Scientist: An acidic side chain, an aspartate in a loop next to a helix, stands out at this site on a DUF3253 domain-containing protein from Alphaproteobacteria. The binder is a nanobody, and both chains are numbered sequentially.

The target is: MSKASYVKRVVMTHDTEETEEPVIDPIAQSILDTLADGSALTVEQMAKVIGEQRKKPKDGPQLWRKYMQAVKQQAMHLGKTGKIEIVHKGVVVDPDNFKGRVHLHLKK

The starting nanobody is: QVQLQESGGGLVQAGGSLRLSCAASEHTDVILIMGWFRQAPGKEREFVAAISAYSDRTYYADSVKGRFTISRDNAKRTQYLQMSSLKPEDTAVYYCAAAVTKRGVDSAEVYSYWGQGTQVTVSS

Folding the sequences together gives this model.
Amino acid sequence: MSKASYVKRVVMTHDTEETEEPVIDPIAQSILDTLADGSALTVEQMAKVIGEQRKKPKDGPQLWRKYMQAVKQQAMHLGKTGKIEIVHKGVVVDPDNFKGRVHLHLKK
Amino acid sequence: QVQLQESGGGLVQAGGSLRLSCAASEHTDVILIMGWFRQAPGKEREFVAAISAYSDRTYYADSVKGRFTISRDNAKRTQYLQMSSLKPEDTAVYYCAAAVTKRGVDSAEVYSYWGQGTQVTVSS
Repeated sequence: MSKASYVKRVVMTHDTEETEEPVIDPIAQSILDTLADGSALTVEQMAKVIGEQRKKPKDGPQLWRKYMQAVKQQAMHLGKTGKIEIVHKGVVVDPDNFKGRVHLHLKK
Repeated sequence: QVQLQESGGGLVQAGGSLRLSCAASEHTDVILIMGWFRQAPGKEREFVAAISAYSDRTYYADSVKGRFTISRDNAKRTQYLQMSSLKPEDTAVYYCAAAVTKRGVDSAEVYSYWGQGTQVTVSS
């Protein structure tokens, strides 16, 4: 039922031995990077930003729709793990059960 | 696609003030950073100021801090650069720009969308 917030992979670095390290999901990282300056965005705004960052020449103006479910899932995970808050009309809401237009912002 | 249009440039005497505007077309939701660059004849385009589209965070080049103020009106899809205490060395073509990433806001290479430019000339 719940989906992992990150993709497991082997990380190879210049000064690091071969190990299996959990890596944060690329969409989750994009959400965190976007919110880092104190920004607050809705799920739809976030999907549009992420879509534009990943857009290829053949992608149409509706590319952001492909990212909506992934952004929502990663926002729920980030909310549950205390990385962000999901806010509706100024009130932090349950990350597992939110409706309507919510904003995402970093938890201090 | 995002299209940007500057206005408000012109000739002003040293010590004077000028307000530049940058209007965006539709589809501005993809923009994270809105900024201004300028280019004087024979010089490279340089960063002036930037503002986050979704927060109150602003950025200024050292050469304009305390004299220029960037702001935005999201309902009008417009950003503004209020320039005060203008000097002859502020003479340049001013370009409105927009970025879909926040890394390197002072680097022109990061900005995906550009206006046509508006001339600001400061006489002594």

How do they meet?

Colleague: Every structure and binding effect here is computed, not measured. That aspartate, the target's D37, meets binder S52 and S55 in CDR2 and K102 in CDR3. Binder Y54 lies along the same target loop, while binder D29, V30 and L32 in CDR1, and V100 and Y113 in CDR3, contact the target's helices.

Scientist: Binder S55 hydrogen-bonds to the backbone of target D37 and rests against G38 and S39. How does S55V rate?

Colleague: Harmful, most likely, in the prediction. Valine still touches G38 and S39 but has no hydroxyl for that bond. Binder S52 also loses its bond to target S39, and binder Y54 its backbone bond to target A40, so the branched side chain may unsettle the loop's fit.

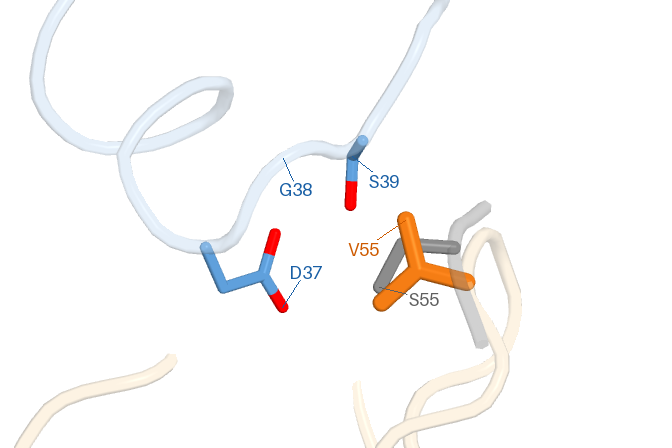
S55V beside target D37, G38 and S39, with the old side chain gray, the new one orange and target residues blue. In every panel, a dashed line is a polar contact in that particular model; the text follows the consensus of the predictions, so the two can differ.

Scientist: Binder R57, in CDR2, only grazes target D37. What is expected of R57K?

Colleague: Binding is likely comparable to the starting design's. Lysine grazes D37 too, and keeping a long, positive side chain may be enough, although binder S55 loses its contacts with target D37 and G38.

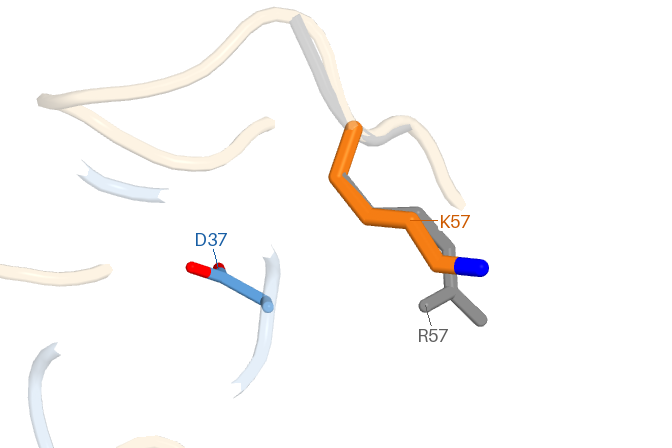
R57K near target D37, with the old binder laid onto the new pose.

Scientist: In CDR2, binder Y54 lies against target S39, L41 and Q45 and bonds backbone to backbone with A40, while binder Y59 brushes target D37. Does Y54N with Y59R improve predicted binding?

Colleague: No, it declines sharply, and the variant has no reliable placement. Losing the ring at 54 could remove much of the packing, but this pair cannot separate the swaps.

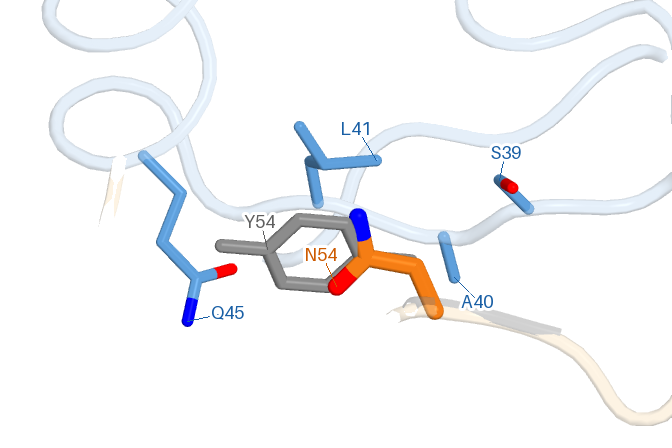
Y54N near target S39, A40, L41 and Q45, with the variant laid onto the earlier design's pose.

Scientist: Binder D29 sits against target K48 and forms a salt bridge with it. How would you rate D29E?

Colleague: Beneficial, by prediction, so it becomes the best design so far. Yet glutamate makes no lasting target contact. Instead, binder T28 bonds to K48 through its backbone, and binder V30 gains target Q45 and V49 while leaving E52. Binder V100 and Y113 lose their bonds to target Q53 and E52. CDR1 may simply settle better against the helix without the salt bridge.

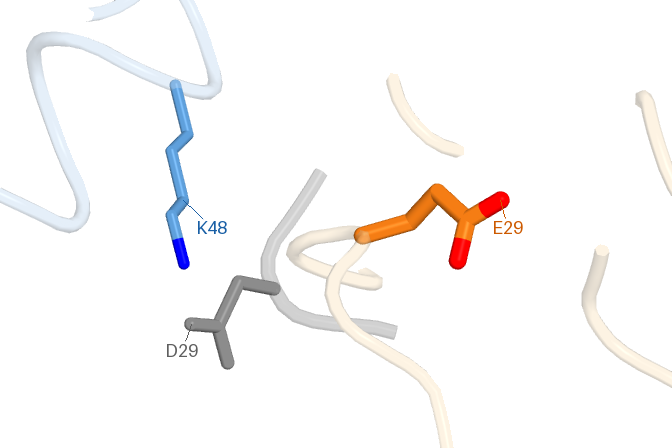
D29E near target K48.

Scientist: Binder S52 hydrogen-bonds to target D37 and S39. What is the forecast for S52T?

Colleague: Likely comparable to the best design so far, so serine stays. Threonine hardly reaches D37, but binder R57 gains a bond to that residue's backbone and binder K102 settles against target T34, which may compensate.

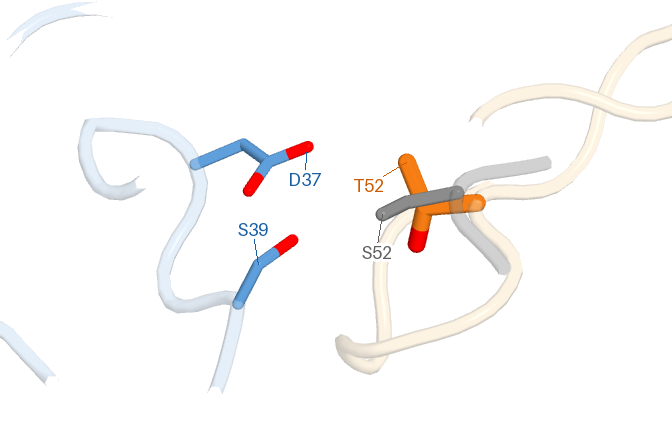
S52T beside target D37 and S39.

Scientist: Does Y54I improve predicted binding? The binder's tyrosine covers target S39, L41 and Q45, with its backbone bonded to A40.

Colleague: No, it falls steeply, and no trustworthy pose emerges. Isoleucine is hydrophobic but shorter and branched, so oiliness alone apparently cannot replace the flat ring and its hydroxyl.

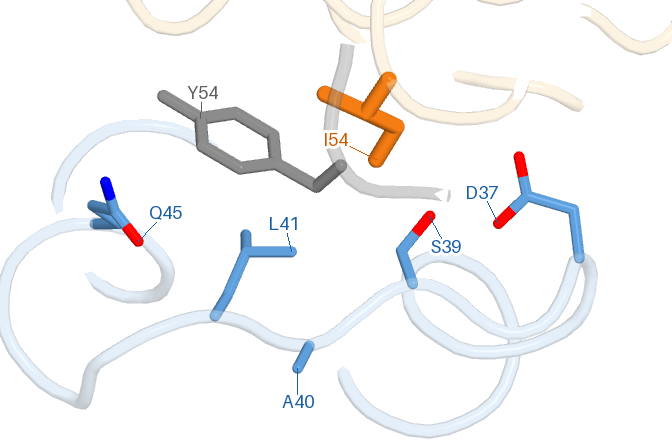
Y54I near target D37, S39, A40, L41 and Q45.

Scientist: Binder T28 has that backbone bond to target K48, and binder Y54 its contacts with target S39, A40, L41 and Q45. How does T28M with Y54W rate?

Colleague: Very harmful, the prediction says. Methionine has no stable contact, and tryptophan keeps S39 and L41 but misses Q45 and the A40 bond. CDR1 returns toward its starting arrangement, with binder E29 bridging to K48 and binder V30 trading target Q45 and V49 for E52. The larger ring may fit poorly, though either swap could be responsible.

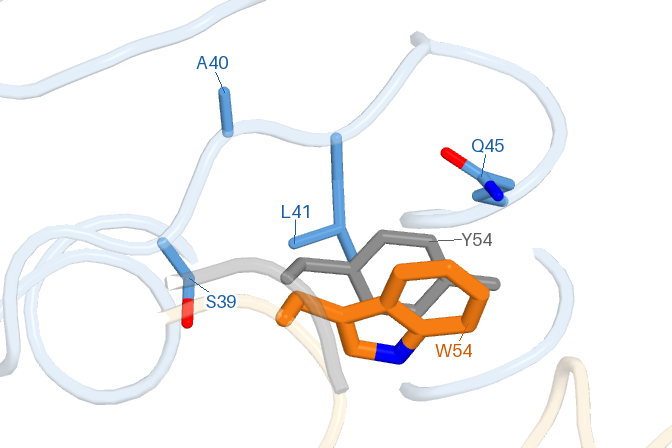
Y54W beside target S39, A40, L41 and Q45.

Scientist: In the best design so far, binder R57 leans on target D37. What is expected of R57N?

Colleague: Binding is likely impaired. Asparagine gains a bond to the D37 backbone, while binder T28 loses its bond to target K48. Since lysine was tolerated earlier, length or positive charge near the aspartate may be worth more than the new bond.

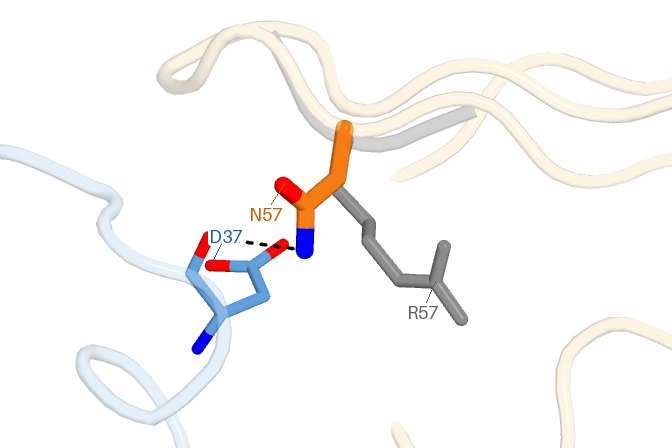
R57N beside target D37.

Scientist: Binder R103, in CDR3, has no persistent contact with the target. Does R103K improve predicted binding?

Colleague: No, it is on a par, and arginine stays. Lysine keeps the charge and makes no firm contact either. The bond from binder T28 to target K48 disappears without evident cost.

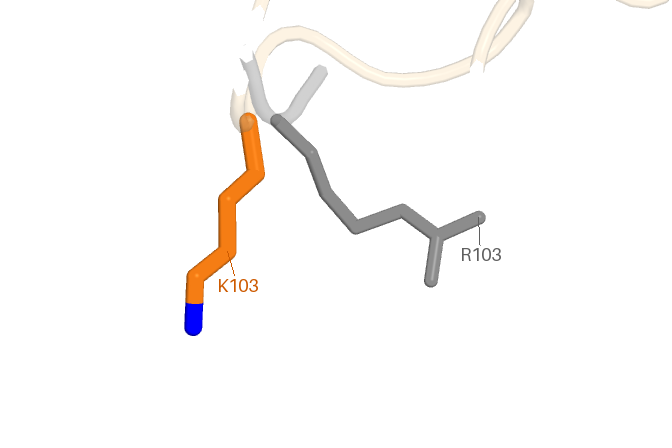
R103K, with no target residue close enough to be drawn.

Scientist: Binder S52 bonds to target D37 and S39. Binder K102 lies against D37 in a salt bridge and bonds to target S39 and the T34 backbone. Rate S52D with K102R.

Colleague: Most likely very harmful to modelled binding, with no dependable pose. An aspartate at 52 could repel target D37, and arginine's broader tip could crowd the loop. Neither explanation is tested separately.

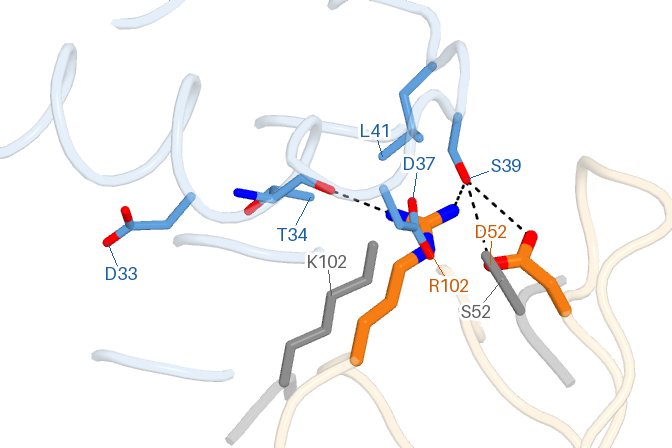
S52D and K102R near target D33, T34, D37, S39 and L41.

Scientist: What is the expected outcome of Y54K, replacing the binder tyrosine that spans target S39, A40, L41 and Q45?

Colleague: Likely much weaker binding. Lysine touches S39 and L41 but loses Q45 and the A40 bond. Binder T28 releases target K48, and binder V30 slides from target Q45 and V49 to E52. Binder E29 and V100 regain target K48 and Q53, but a flexible chain seems a poor substitute for the ring.

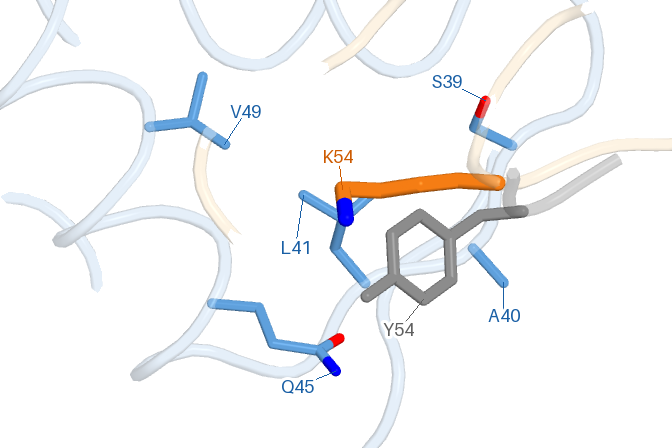
Y54K near target S39, A40, L41, Q45 and V49.

Scientist: Binder V110 and S112, in CDR3, have no steady hold on the target. Does V110L with S112R improve predicted binding?

Colleague: Yes, and this is now the best design so far. Leucine makes no regular contact, while arginine forms a salt bridge with target E52, despite coming near the like charge of target K55. That bridge is a plausible cause, but the swaps come together, so neither can take the credit.

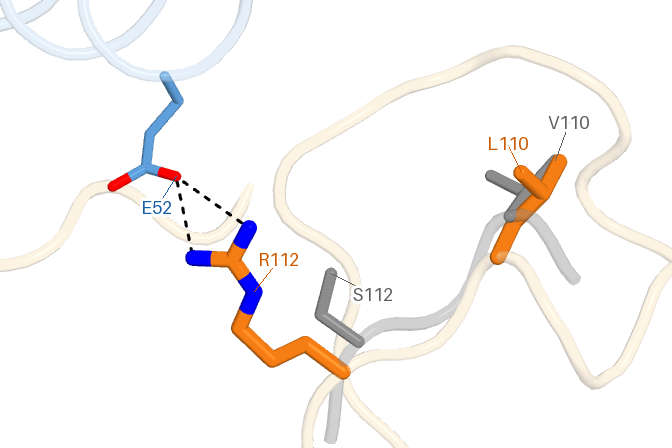
V110L and S112R near target E52.

Scientist: Binder R103 still has no lasting target contact. How does R103K rate in this new background?

Colleague: Neutral, most likely, in the prediction, so it is not kept. Lysine again stays clear, and binder S55 loses some packing against target D37. Either positive side chain seems acceptable here.

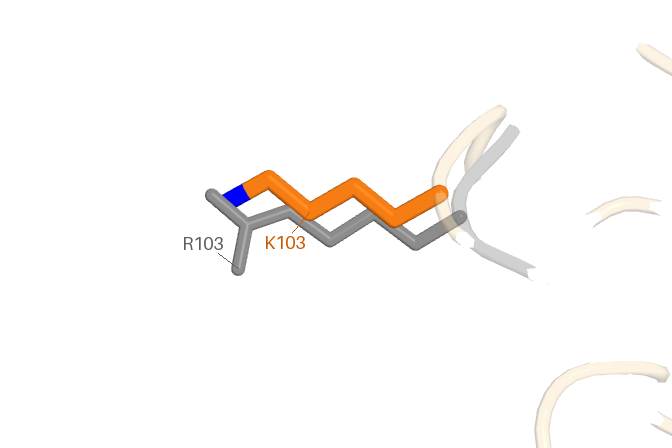
R103K, with no target residue near enough to show.

Scientist: Binder K102 has its salt bridge and packing with target D37, plus bonds to target S39 and the T34 backbone. What is expected of K102N?

Colleague: Binding is likely improved, making this the best design so far. Asparagine keeps the T34 backbone bond and hydrogen-bonds to D37, giving up the salt bridge and the S39 bond. Binder S55 and R57 also lose some packing on the target loop. The contacts don't explain the gain, though a short, neutral amide may cost less to hold still and shield from water.

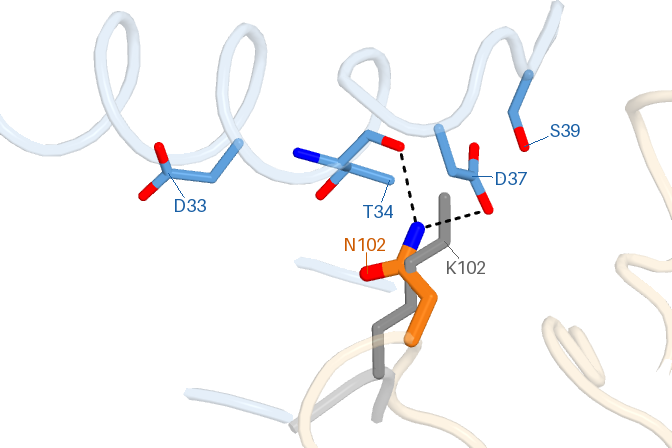
K102N near target D33, T34, D37 and S39.

Scientist: Binder Y54 retains target S39, A40, L41 and Q45, while binder S55 bonds to the target's D37 backbone and touches G38. Does Y54V with S55Q improve predicted binding?

Colleague: No, it drops heavily. Glutamine bonds to the target loop at D37 and S39 and lies against D37 and G38, but valine only skims S39. Binder S52 and T28 lose their bonds, despite small gains at binder E29, V100 and N102. The missing ring is the likelier cause, given Y54I and Y54K, though glutamine may contribute.

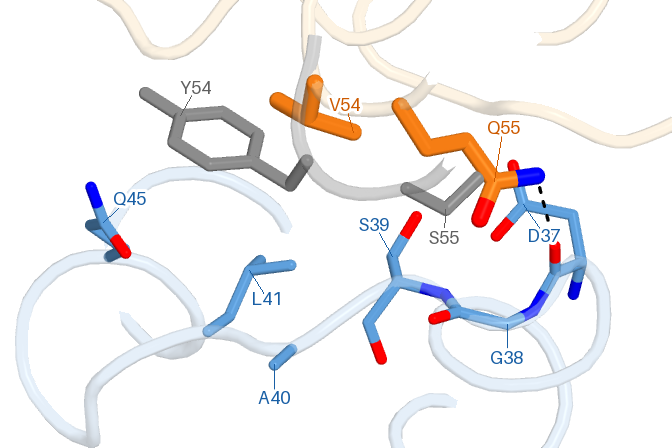
Y54V and S55Q near target D37, G38, S39, A40, L41 and Q45.

Scientist: And how does Y54N rate alone, in place of the tyrosine contacting target S39, A40, L41 and Q45?

Colleague: Very harmful, by prediction. The pose shifts, and asparagine keeps only S39 and L41. Binder T28 loses target K48, and binder V30 loses target Q45. Tyrosine probably helps position CDR1 as well as its own loop.

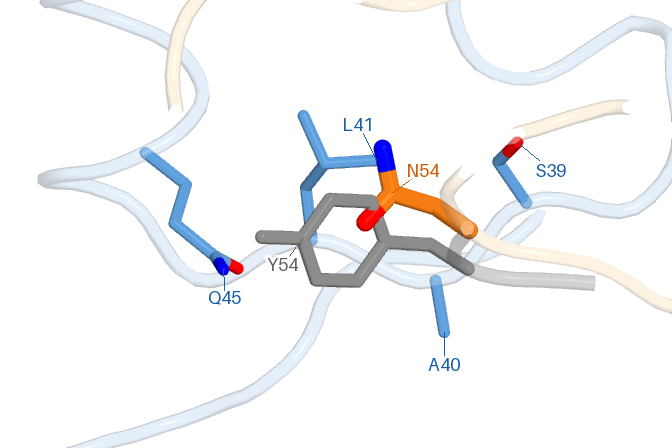
Y54N beside target S39, A40, L41 and Q45.

Scientist: Which design comes out best overall?

Colleague: The one carrying D29E, V110L, S112R and K102N. It is predicted to bind far better than the start, with a confidently modelled interface.

Its sequence is: QVQLQESGGGLVQAGGSLRLSCAASEHTEVILIMGWFRQAPGKEREFVAAISAYSDRTYYADSVKGRFTISRDNAKRTQYLQMSSLKPEDTAVYYCAAAVTNRGVDSAELYRYWGQGTQVTVSS

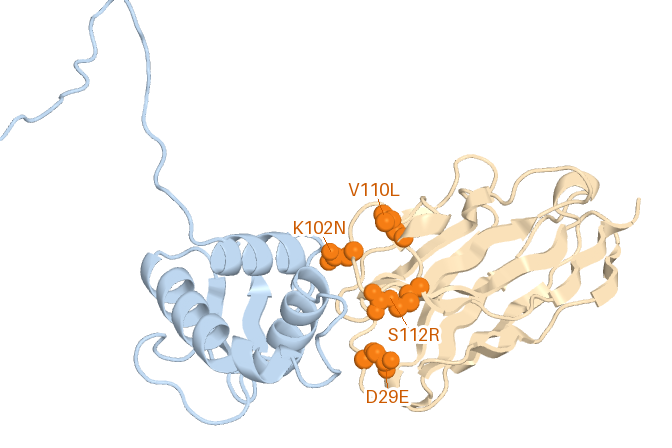
The final complex, with the target pale blue, the binder pale orange and side chains that differ from the start as orange spheres.

Scientist: So what does this target want from a binder?

Colleague: Above all, the predictions favor tyrosine at binder 54, covering target S39, L41 and Q45 with its backbone bonded to A40. Every variant replacing it fares far worse.

Around target D37, they favor polar partners: serine or threonine at binder 52, serine over valine at 55, asparagine over lysine at 102, and arginine or lysine over asparagine at 57. S52D with K102R is a combination to avoid.

Along the helices, the favored design places hydrophobic binder V30 and L32 against target V49, the backbone of binder T28 at target K48, and binder R112, introduced with L110, opposite target E52. The predictions prefer glutamate at binder 29 even without its salt bridge, so a charge pair is not worth keeping for its own sake.